A binder for the CARD domain of a putative inhibitor of apoptosis from pig faced a mixed chemical problem. The site, formed mostly by helices, set greasy side chains among acidic and polar ones. Covering nonpolar surface is generally favorable, but covering a polar group costs it its water, and that cost has to be repaid with a suitable partner.

The target sequence was: EPPNDLSLIRKNRMALFQHLTCVLPILDSLLIARVISEQEHDVIKQKTQTSLQARELIDIILVKGNYAATIFKNSLQEIDPMLYKHLFVQQ

The starting design, a nanobody of 125 residues, was: QVQLVESGGGSVQAGGSLRLSCAASGSNFRVLAMGWFRQAPGKEREGVAALWMRSKEAYYADSVKGRFTVSLDNAKNTVYLQMNSLKPEDTALYYCAALIRFIGGSSRHKIYLYWGQGTQVTVSA

Backbone model:
């Protein structure tokens, strides 16, 4: 059975911390797609470093489960297609 | 600069229909996603429906699924929210939001979230 999107995000957690730079646009996309609340969006946006924003974002996705992981993966494909390809296509 | 303009709000009796529209205007941008949010008095703003422009994937809140439909007119950079079988609990200020990527100008490649001013929907019993 193919791995689900949650397991793919978990497998790539450290790589995402290191390479995810378009955090704010992804947060905005997750807000639009109703994955995160405005409160969650604001808490992450207020962090001063992109690496801290990425860590909190990814950890929220992992807590919210597979539907959130799927939407995150689709958002990454649209917003940072090179990273998406590296992490999720070339594995 | 990008401006979002909503229209189509108004008053209707329960069971009726309304069609909201949100048009994005400006130059040198591409819309990545558009969505609708609503805020009733005393409540937090909630997402209602959203649409990704490239994939055409749509998402809906459970409370509106089957009654509301989001659709797109790419030529006009306009998204629509068809609201059928309206209930008094649908009464709220409805906002559109758009995720915009600039393809020119000083903001080239930047991505920002824009909000409309809101349009009121009132559903009477």
């Amino acid at each position: 059975e193919p791995p689900n999107d949650l397991s793919l995000i978990r497998k790539n957690r450290m790589a995402l911390f290191q390479h995810l730079t378009c955090v704010l646009p992804i947060l905005d996309s997750l807000l639009i797609a109703r994955v995160i609340s405005e409160q969650e969006h604001d808490v992450i946006k207020q962090k001063t470093q992109t690496s801290l924003q990425a860590r909190e974002l990814i950890d929220i996705i992992l807590v919210k489960g597979n539907y959130a992981a799927t939407i995150f993966k689709n958002s990454l494909q649209e917003i940072d297609p090179m990273l998406y390809k590296h992490l999720f296509v070339q594995q | 600069q990008v401006q979002l303009v909503e229209s189509g709000g108004g008053s209707v009796q329960a069971g009726g229909s309304l069609r909201l529209s949100c048009a994005a205007s400006g130059s040198n941008f591409r819309v990545l996603a558009m969505g609708w949010f609503r805020q009733a008095p005393g409540k937090e703003r909630e997402g209602v429906a959203a649409l990704w422009m490239r994939s055409k994937e749509a998402y809906y809140a459970d409370s509106v699924k089957g009654r509301f439909t989001v659709s797109l007119d790419n030529a006009k950079n306009t998204v629509y929210l068809q609201m059928n079988s309206l209930k008094p609990e649908d009464t709220a200020l409805y906002y559109c939001a758009a995720l915009i990527r600039f393809i020119g100008g000083s903001s080239r490649h930047k991505i920002y979230l824009y909000w409309g001013q809101g349009t009121q929907v009132t559903v009477s019993a």

All the complexes described here were modeled, so every structure and binding outcome is a prediction and none is a measurement. Residues are numbered sequentially along each chain, without an antibody numbering scheme.

In the starting model, the binder's three variable loops, CDR1 to CDR3, shared the interface with its framework. Framework F37 lay against target L31 and I32, R45 formed a salt bridge with target E38, and G47 and Y60 made backbone hydrogen bonds to target R34. A script chose the swaps and made each on the running best, which at first was the starting design.

The first variant carried L113S in CDR3, where the leucine had packed against target D28 and I32. Binding after this swap was predicted to be far worse than that of the running best. The model could not place the variant with confidence, so its contacts were unknown. Serine is short and polar, and it probably left bare some surface that leucine had covered.

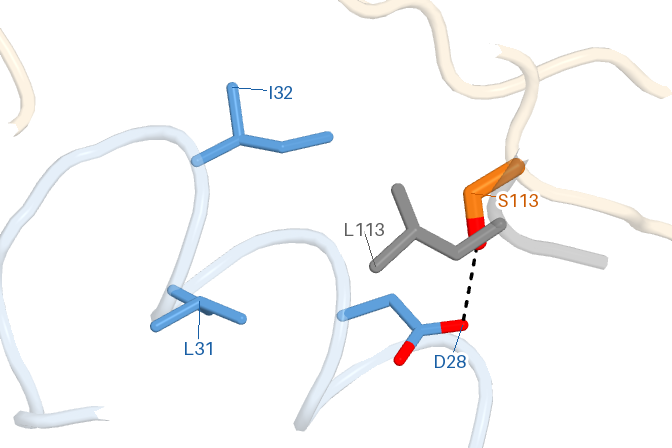
L113S beside target D28, L31 and I32, with the old side chain in gray, the new one in orange and target residues in blue. In every panel, a dashed line is a polar contact in that particular model; the text goes by what most predictions agree on, which may be fewer bonds.

R54N, in CDR2, replaced an arginine that lay against target E78 and formed a salt bridge with it. The modeled complex bound about as tightly as the running best, and the swap was not kept. Asparagine made a hydrogen bond to E78 instead. A neutral polar partner apparently served as well, perhaps because water already weakens exposed salt bridges.

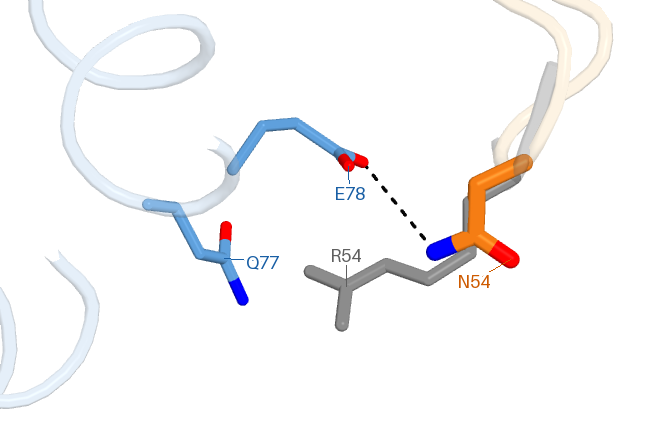
R54N with target Q77 and E78.

G35Y put a tyrosine in CDR1 where glycine had only grazed target I32. The predicted interaction suffered badly, and no reliable binding arrangement emerged. Glycine has no side chain, so a position that looks empty may simply have no room for one. The ring probably collided with the target or with neighboring binder residues.

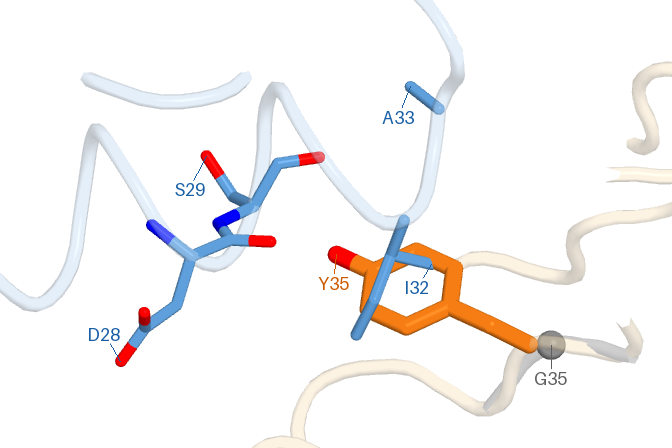
G35Y laid onto the earlier design's pose, with target D28, S29, I32 and A33.

L99Y changed a CDR3 leucine that rested on target D28 and S29. After the swap, the predicted affinity was much lower, and the model settled on no trustworthy complex. Tyrosine is longer and more rigid than leucine, and it may not have fitted against this stretch of helix.

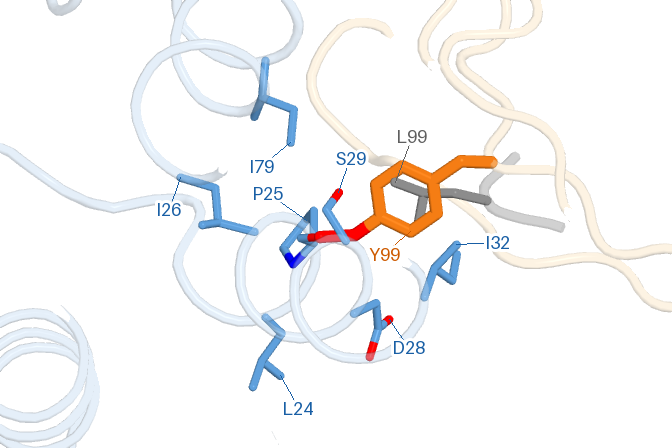
L99Y with target L24, P25, I26, D28, S29, I32 and I79.

G35F returned to the CDR1 glycine at the edge of target I32. Computed binding was far worse than that of the running best, again without a dependable pose. Phenylalanine lacks tyrosine's hydroxyl, so the shared outcome pointed to the bulk of the ring as the likely trouble.

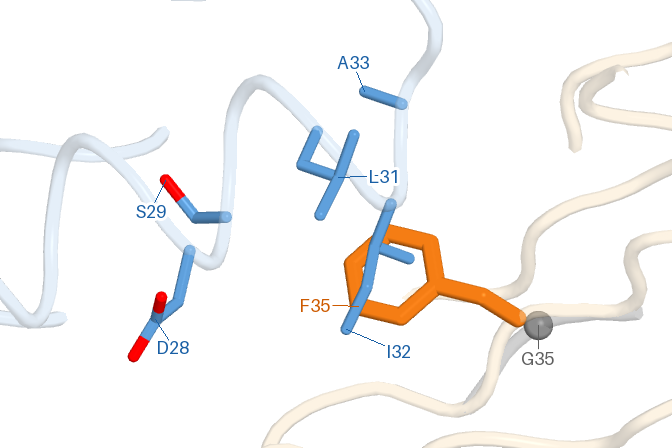
G35F laid onto the earlier design's pose, with target D28, S29, L31, I32 and A33.

A33R replaced the binder's CDR1 alanine, which packed on target I32. The complex was predicted to bind much less tightly than the running best, and its geometry was left uncertain. Target D28 was nearby, but any attraction to it was probably outweighed by forcing a long, charged side chain into a close nonpolar contact.

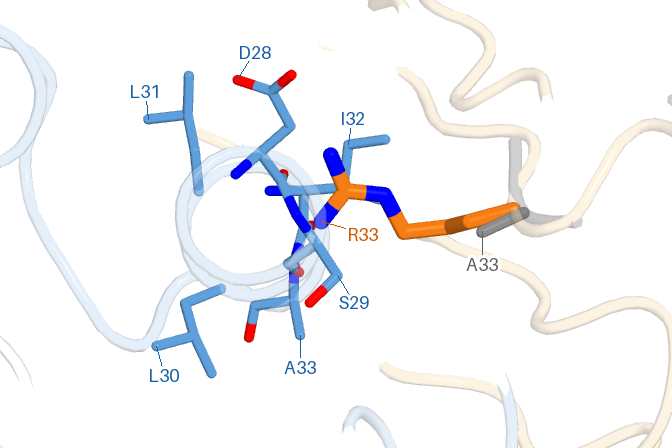
A33R laid onto the earlier design's pose, with target D28, S29, L30, L31, I32 and A33.

A50P altered another alanine resting on target I32, this one in CDR2. The modeled interaction suffered. Proline kept that contact and reached target A33 too, while binder Y59 lost its packing on the same alanine. Proline restricts the backbone and removes an amide hydrogen, so it may have distorted the strand and displaced its neighbor.

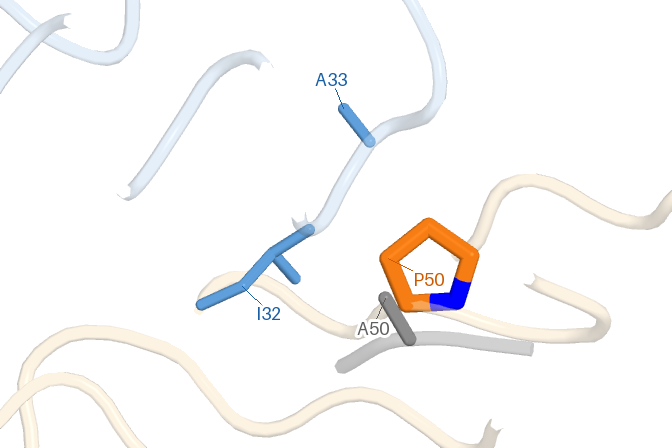
A50P with target I32 and A33.

W52F exchanged one aromatic residue for another in CDR2, where tryptophan had lain against target S29, S75 and E78. After the swap, the predicted affinity was higher, and this variant became the running best. Phenylalanine still touched S75 but left S29 and E78 for target A33, I71 and N74. The smaller ring seemed to settle into a more nonpolar patch that suited its hydrocarbon face.

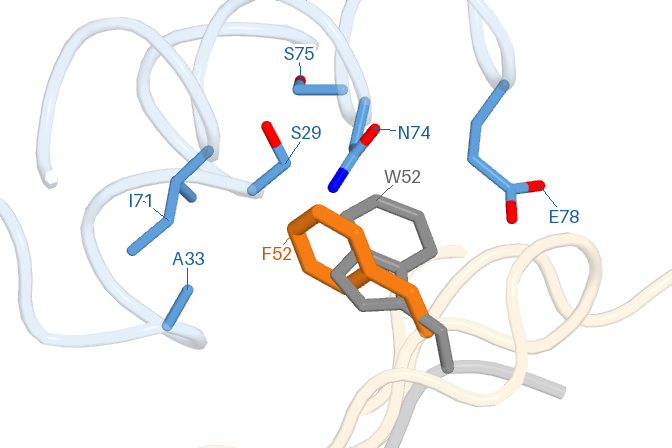
W52F with target S29, A33, I71, N74, S75 and E78.

M53K, made on the W52F design, placed a positive charge at a CDR2 position where methionine had only brushed target E78. Predicted binding was on par with that of the running best, and methionine stayed. Lysine found no lasting contact with the target, and binder F52 lost its packing on target I71 and N74. The lysine may have pointed into water, where the nearby acid offered it little.

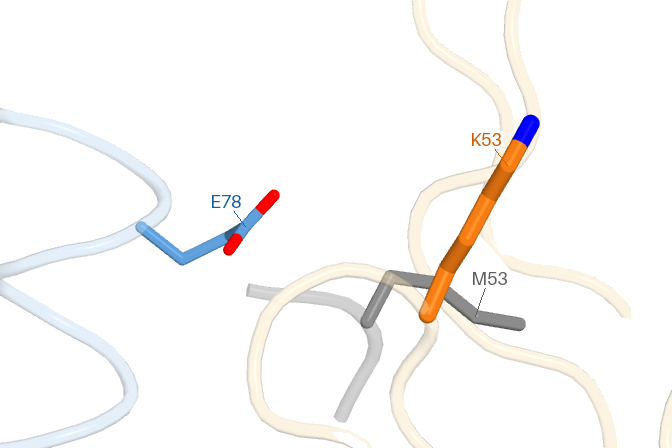
M53K with target E78.

A33V enlarged the binder alanine that sat on target I32. The modeled complex bound more tightly than the running best, so the new running best carried both W52F and A33V. Valine still packed on I32. Elsewhere, binder Y59 gave up target A33 and gained target Y67, and binder Y60 lost its backbone hydrogen bond to target R34. Valine probably filled the space beside I32 more fully without arginine's length or charge, although the shifts around it may also have contributed.

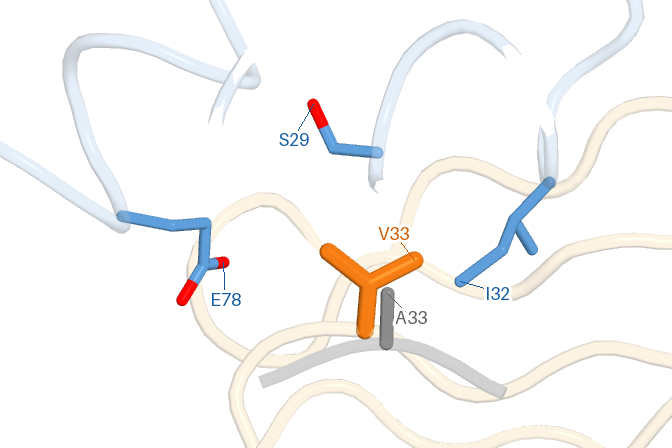
A33V with target S29, I32 and E78.

M53A shortened the CDR2 methionine, which in the new running best made a backbone hydrogen bond to target E78. The computed interaction was essentially unaffected, and the swap was set aside. Alanine preserved the bond, and binder A97 gained a contact with target I32. Together with the lysine result, this suggested that the side chain at position 53 mattered little.

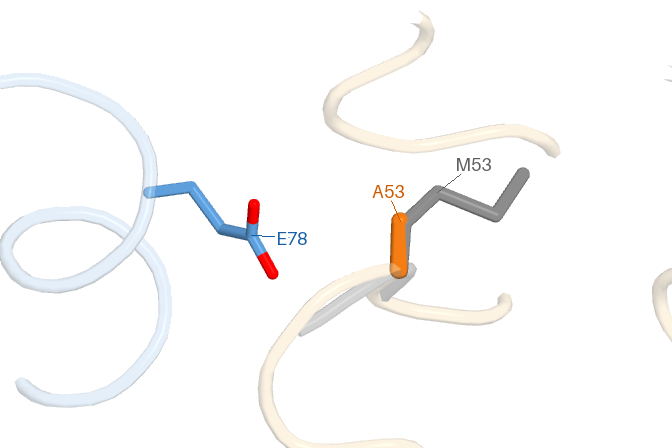
M53A with target E78.

L32T changed a CDR1 leucine that was in marginal contact with target E78 and I79. Afterward the predicted affinity was about the same, and leucine was retained. Threonine packed on E78, and binder R101 gained a hydrogen bond to that residue's backbone. The added contacts brought no clear benefit, possibly because they only replaced interactions with water.

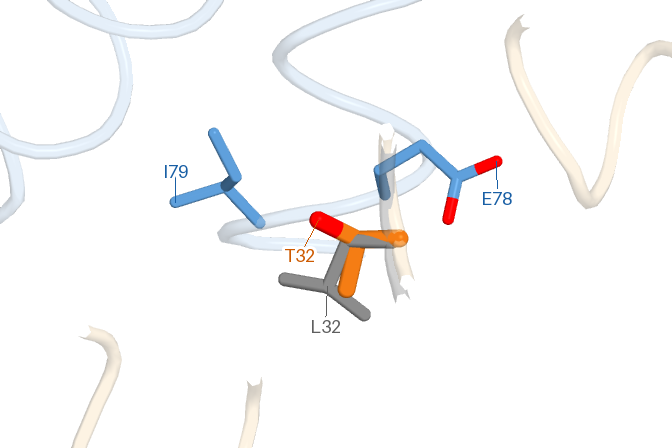
L32T with target E78 and I79.

G104T added a side chain to a CDR3 glycine that had no persistent contact with the target. Modeled binding matched that of the running best, which stayed as it was. Threonine also remained clear of the target, though binder R101 again picked up the hydrogen bond to the backbone of target E78. This part of the loop seemed too distant for a small side chain to matter.

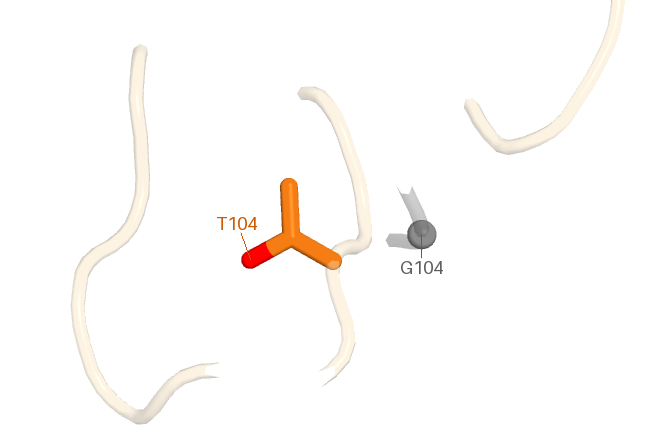
G104T, with no target residue close enough to be drawn.

L99F revisited the CDR3 leucine, which by then nestled against target P25, D28, S29 and I79. The complex was expected to bind far less tightly than the running best, and the model gave no convincing placement. Since tyrosine had fared similarly, the space probably suited a branched aliphatic side chain better than a flat ring. Being hydrophobic was apparently not enough.

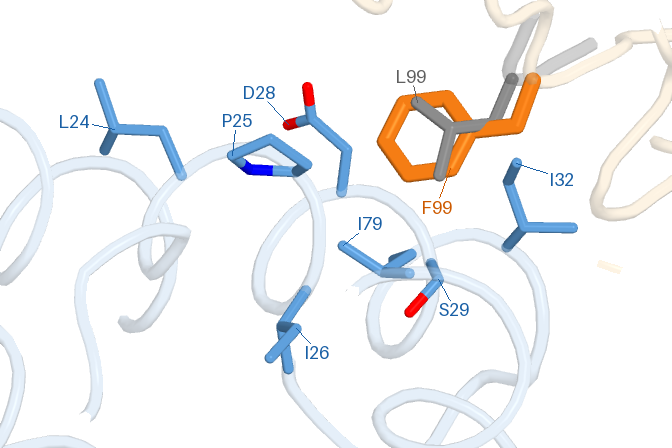
L99F with target L24, P25, I26, D28, S29, I32 and I79.

F52N put a small amide in place of the CDR2 ring that covered target A33, I71, N74 and S75. The predicted interaction suffered severely. Asparagine held no stable contact with the target. Binder A50 lost its packing on target A33, and binder R54 and Y59 lost hydrogen bonds to the target, R54 its backbone bond to E78 and Y59 its bond to N74. New contacts from binder L32 to target E78, Y59 to target A33 and Y60 to target R34 did not compensate. The ring had probably both covered its own patch and held its neighbors in position.

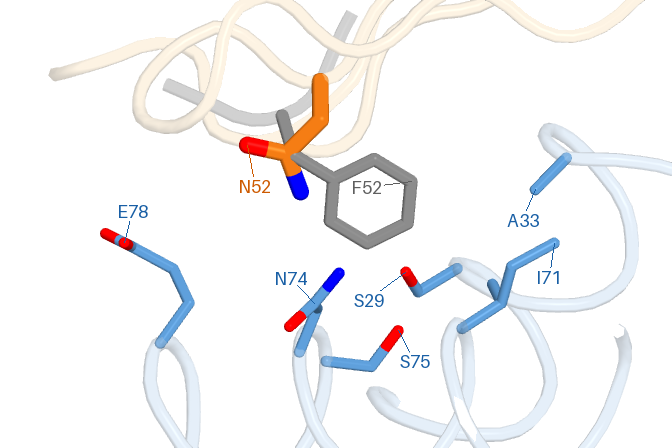
F52N with target S29, A33, I71, N74, S75 and E78.

R101D reversed the charge of a CDR3 arginine that hydrogen-bonded to the backbone of target I79. After the swap, the computed affinity was lower. Aspartate kept no regular contact with the target, and binder R54 lost its packing on target Q77. A short carboxylate cannot donate a hydrogen bond to a backbone carbonyl, and target E78 may also have repelled it.

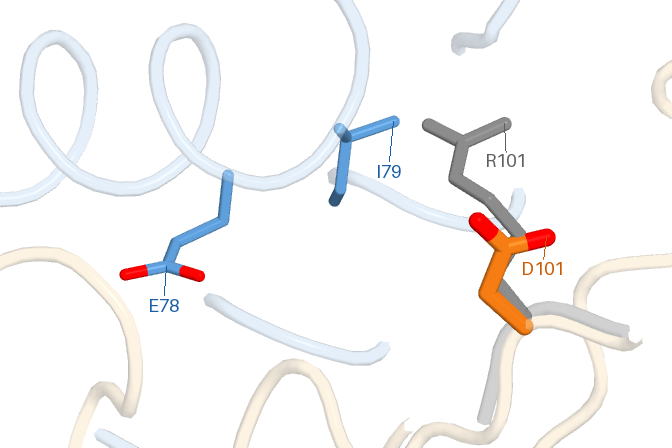
R101D with target E78 and I79.

L32F put a ring at the CDR1 position where leucine skimmed target E78 and I79. Binding was predicted to be far worse than that of the running best. Phenylalanine touched the same residues just as lightly, so the contacts did not explain the loss. Given that the smaller threonine was tolerated, the ring may have crowded the binder's own loops.

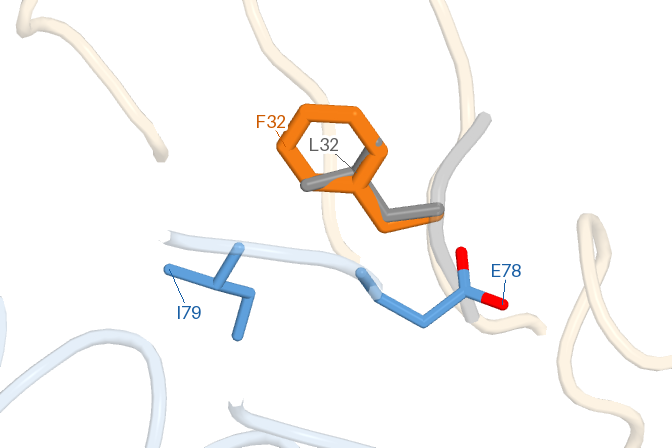
L32F with target E78 and I79.

Y59V removed a CDR2 tyrosine that packed on target Y67 and I71 and hydrogen-bonded to target N74. The modeled complex bound about as tightly as the running best, and the swap was not carried forward. Valine packed on target A33 instead, while binder A50 lost its contact there. The contacts did not make clear why losing the tyrosine cost so little.

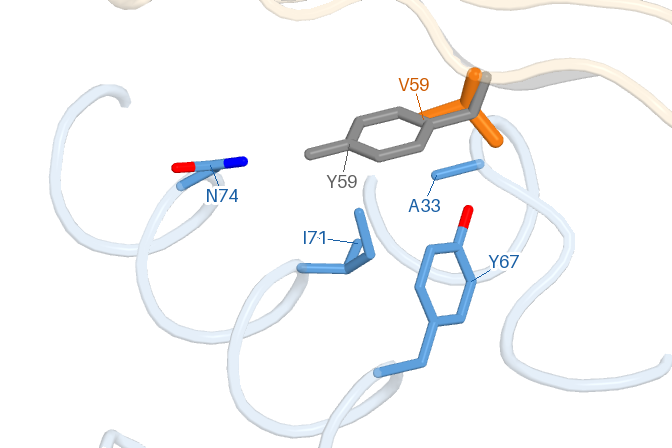
Y59V with target A33, Y67, I71 and N74.

The best design overall was therefore the one carrying W52F and A33V. It was predicted to bind far better than the starting design, and its interface was modeled with confidence.

Its sequence was: QVQLVESGGGSVQAGGSLRLSCAASGSNFRVLVMGWFRQAPGKEREGVAALFMRSKEAYYADSVKGRFTVSLDNAKNTVYLQMNSLKPEDTALYYCAALIRFIGGSSRHKIYLYWGQGTQVTVSA

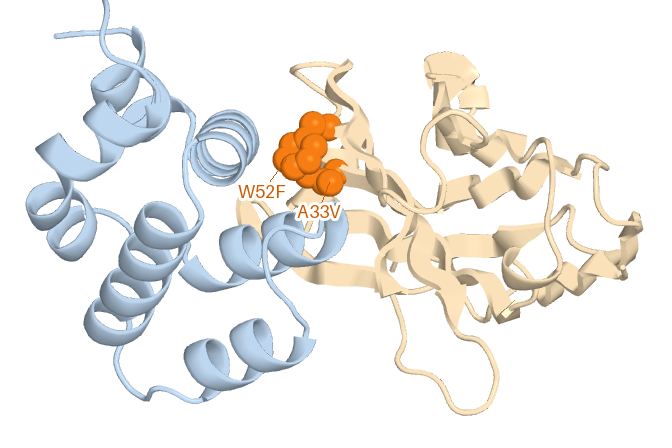
The whole final complex, with the target in pale blue, the binder in pale orange and the side chains that differ from the start as orange spheres.

For this target, the predictions favored closely fitted nonpolar side chains. Target I32 was best met by valine at binder position 33 and alanine at 50, with glycine left at 35. The patch formed by target A33, I71, N74 and S75 called for an aromatic ring at 52, with phenylalanine preferred to tryptophan. Leucines at 99 and 113 suited the surface around target D28, and arginine at 101 supplied a hydrogen bond to the backbone of target I79. Binder F37, R45, G47, A61 and I111 also made contacts in the final model, but their importance was untested. Positions 53, 54, 59 and 104 tolerated the swaps tried, as did 32 with threonine.

The predictions argued against rings at 32, 35 and 99, arginine at 33, proline at 50, small polar residues at 52 and 113, and an acid at 101. What they favored was a modest adjustment of size at positions already pressed against the target, with the nonpolar character preserved.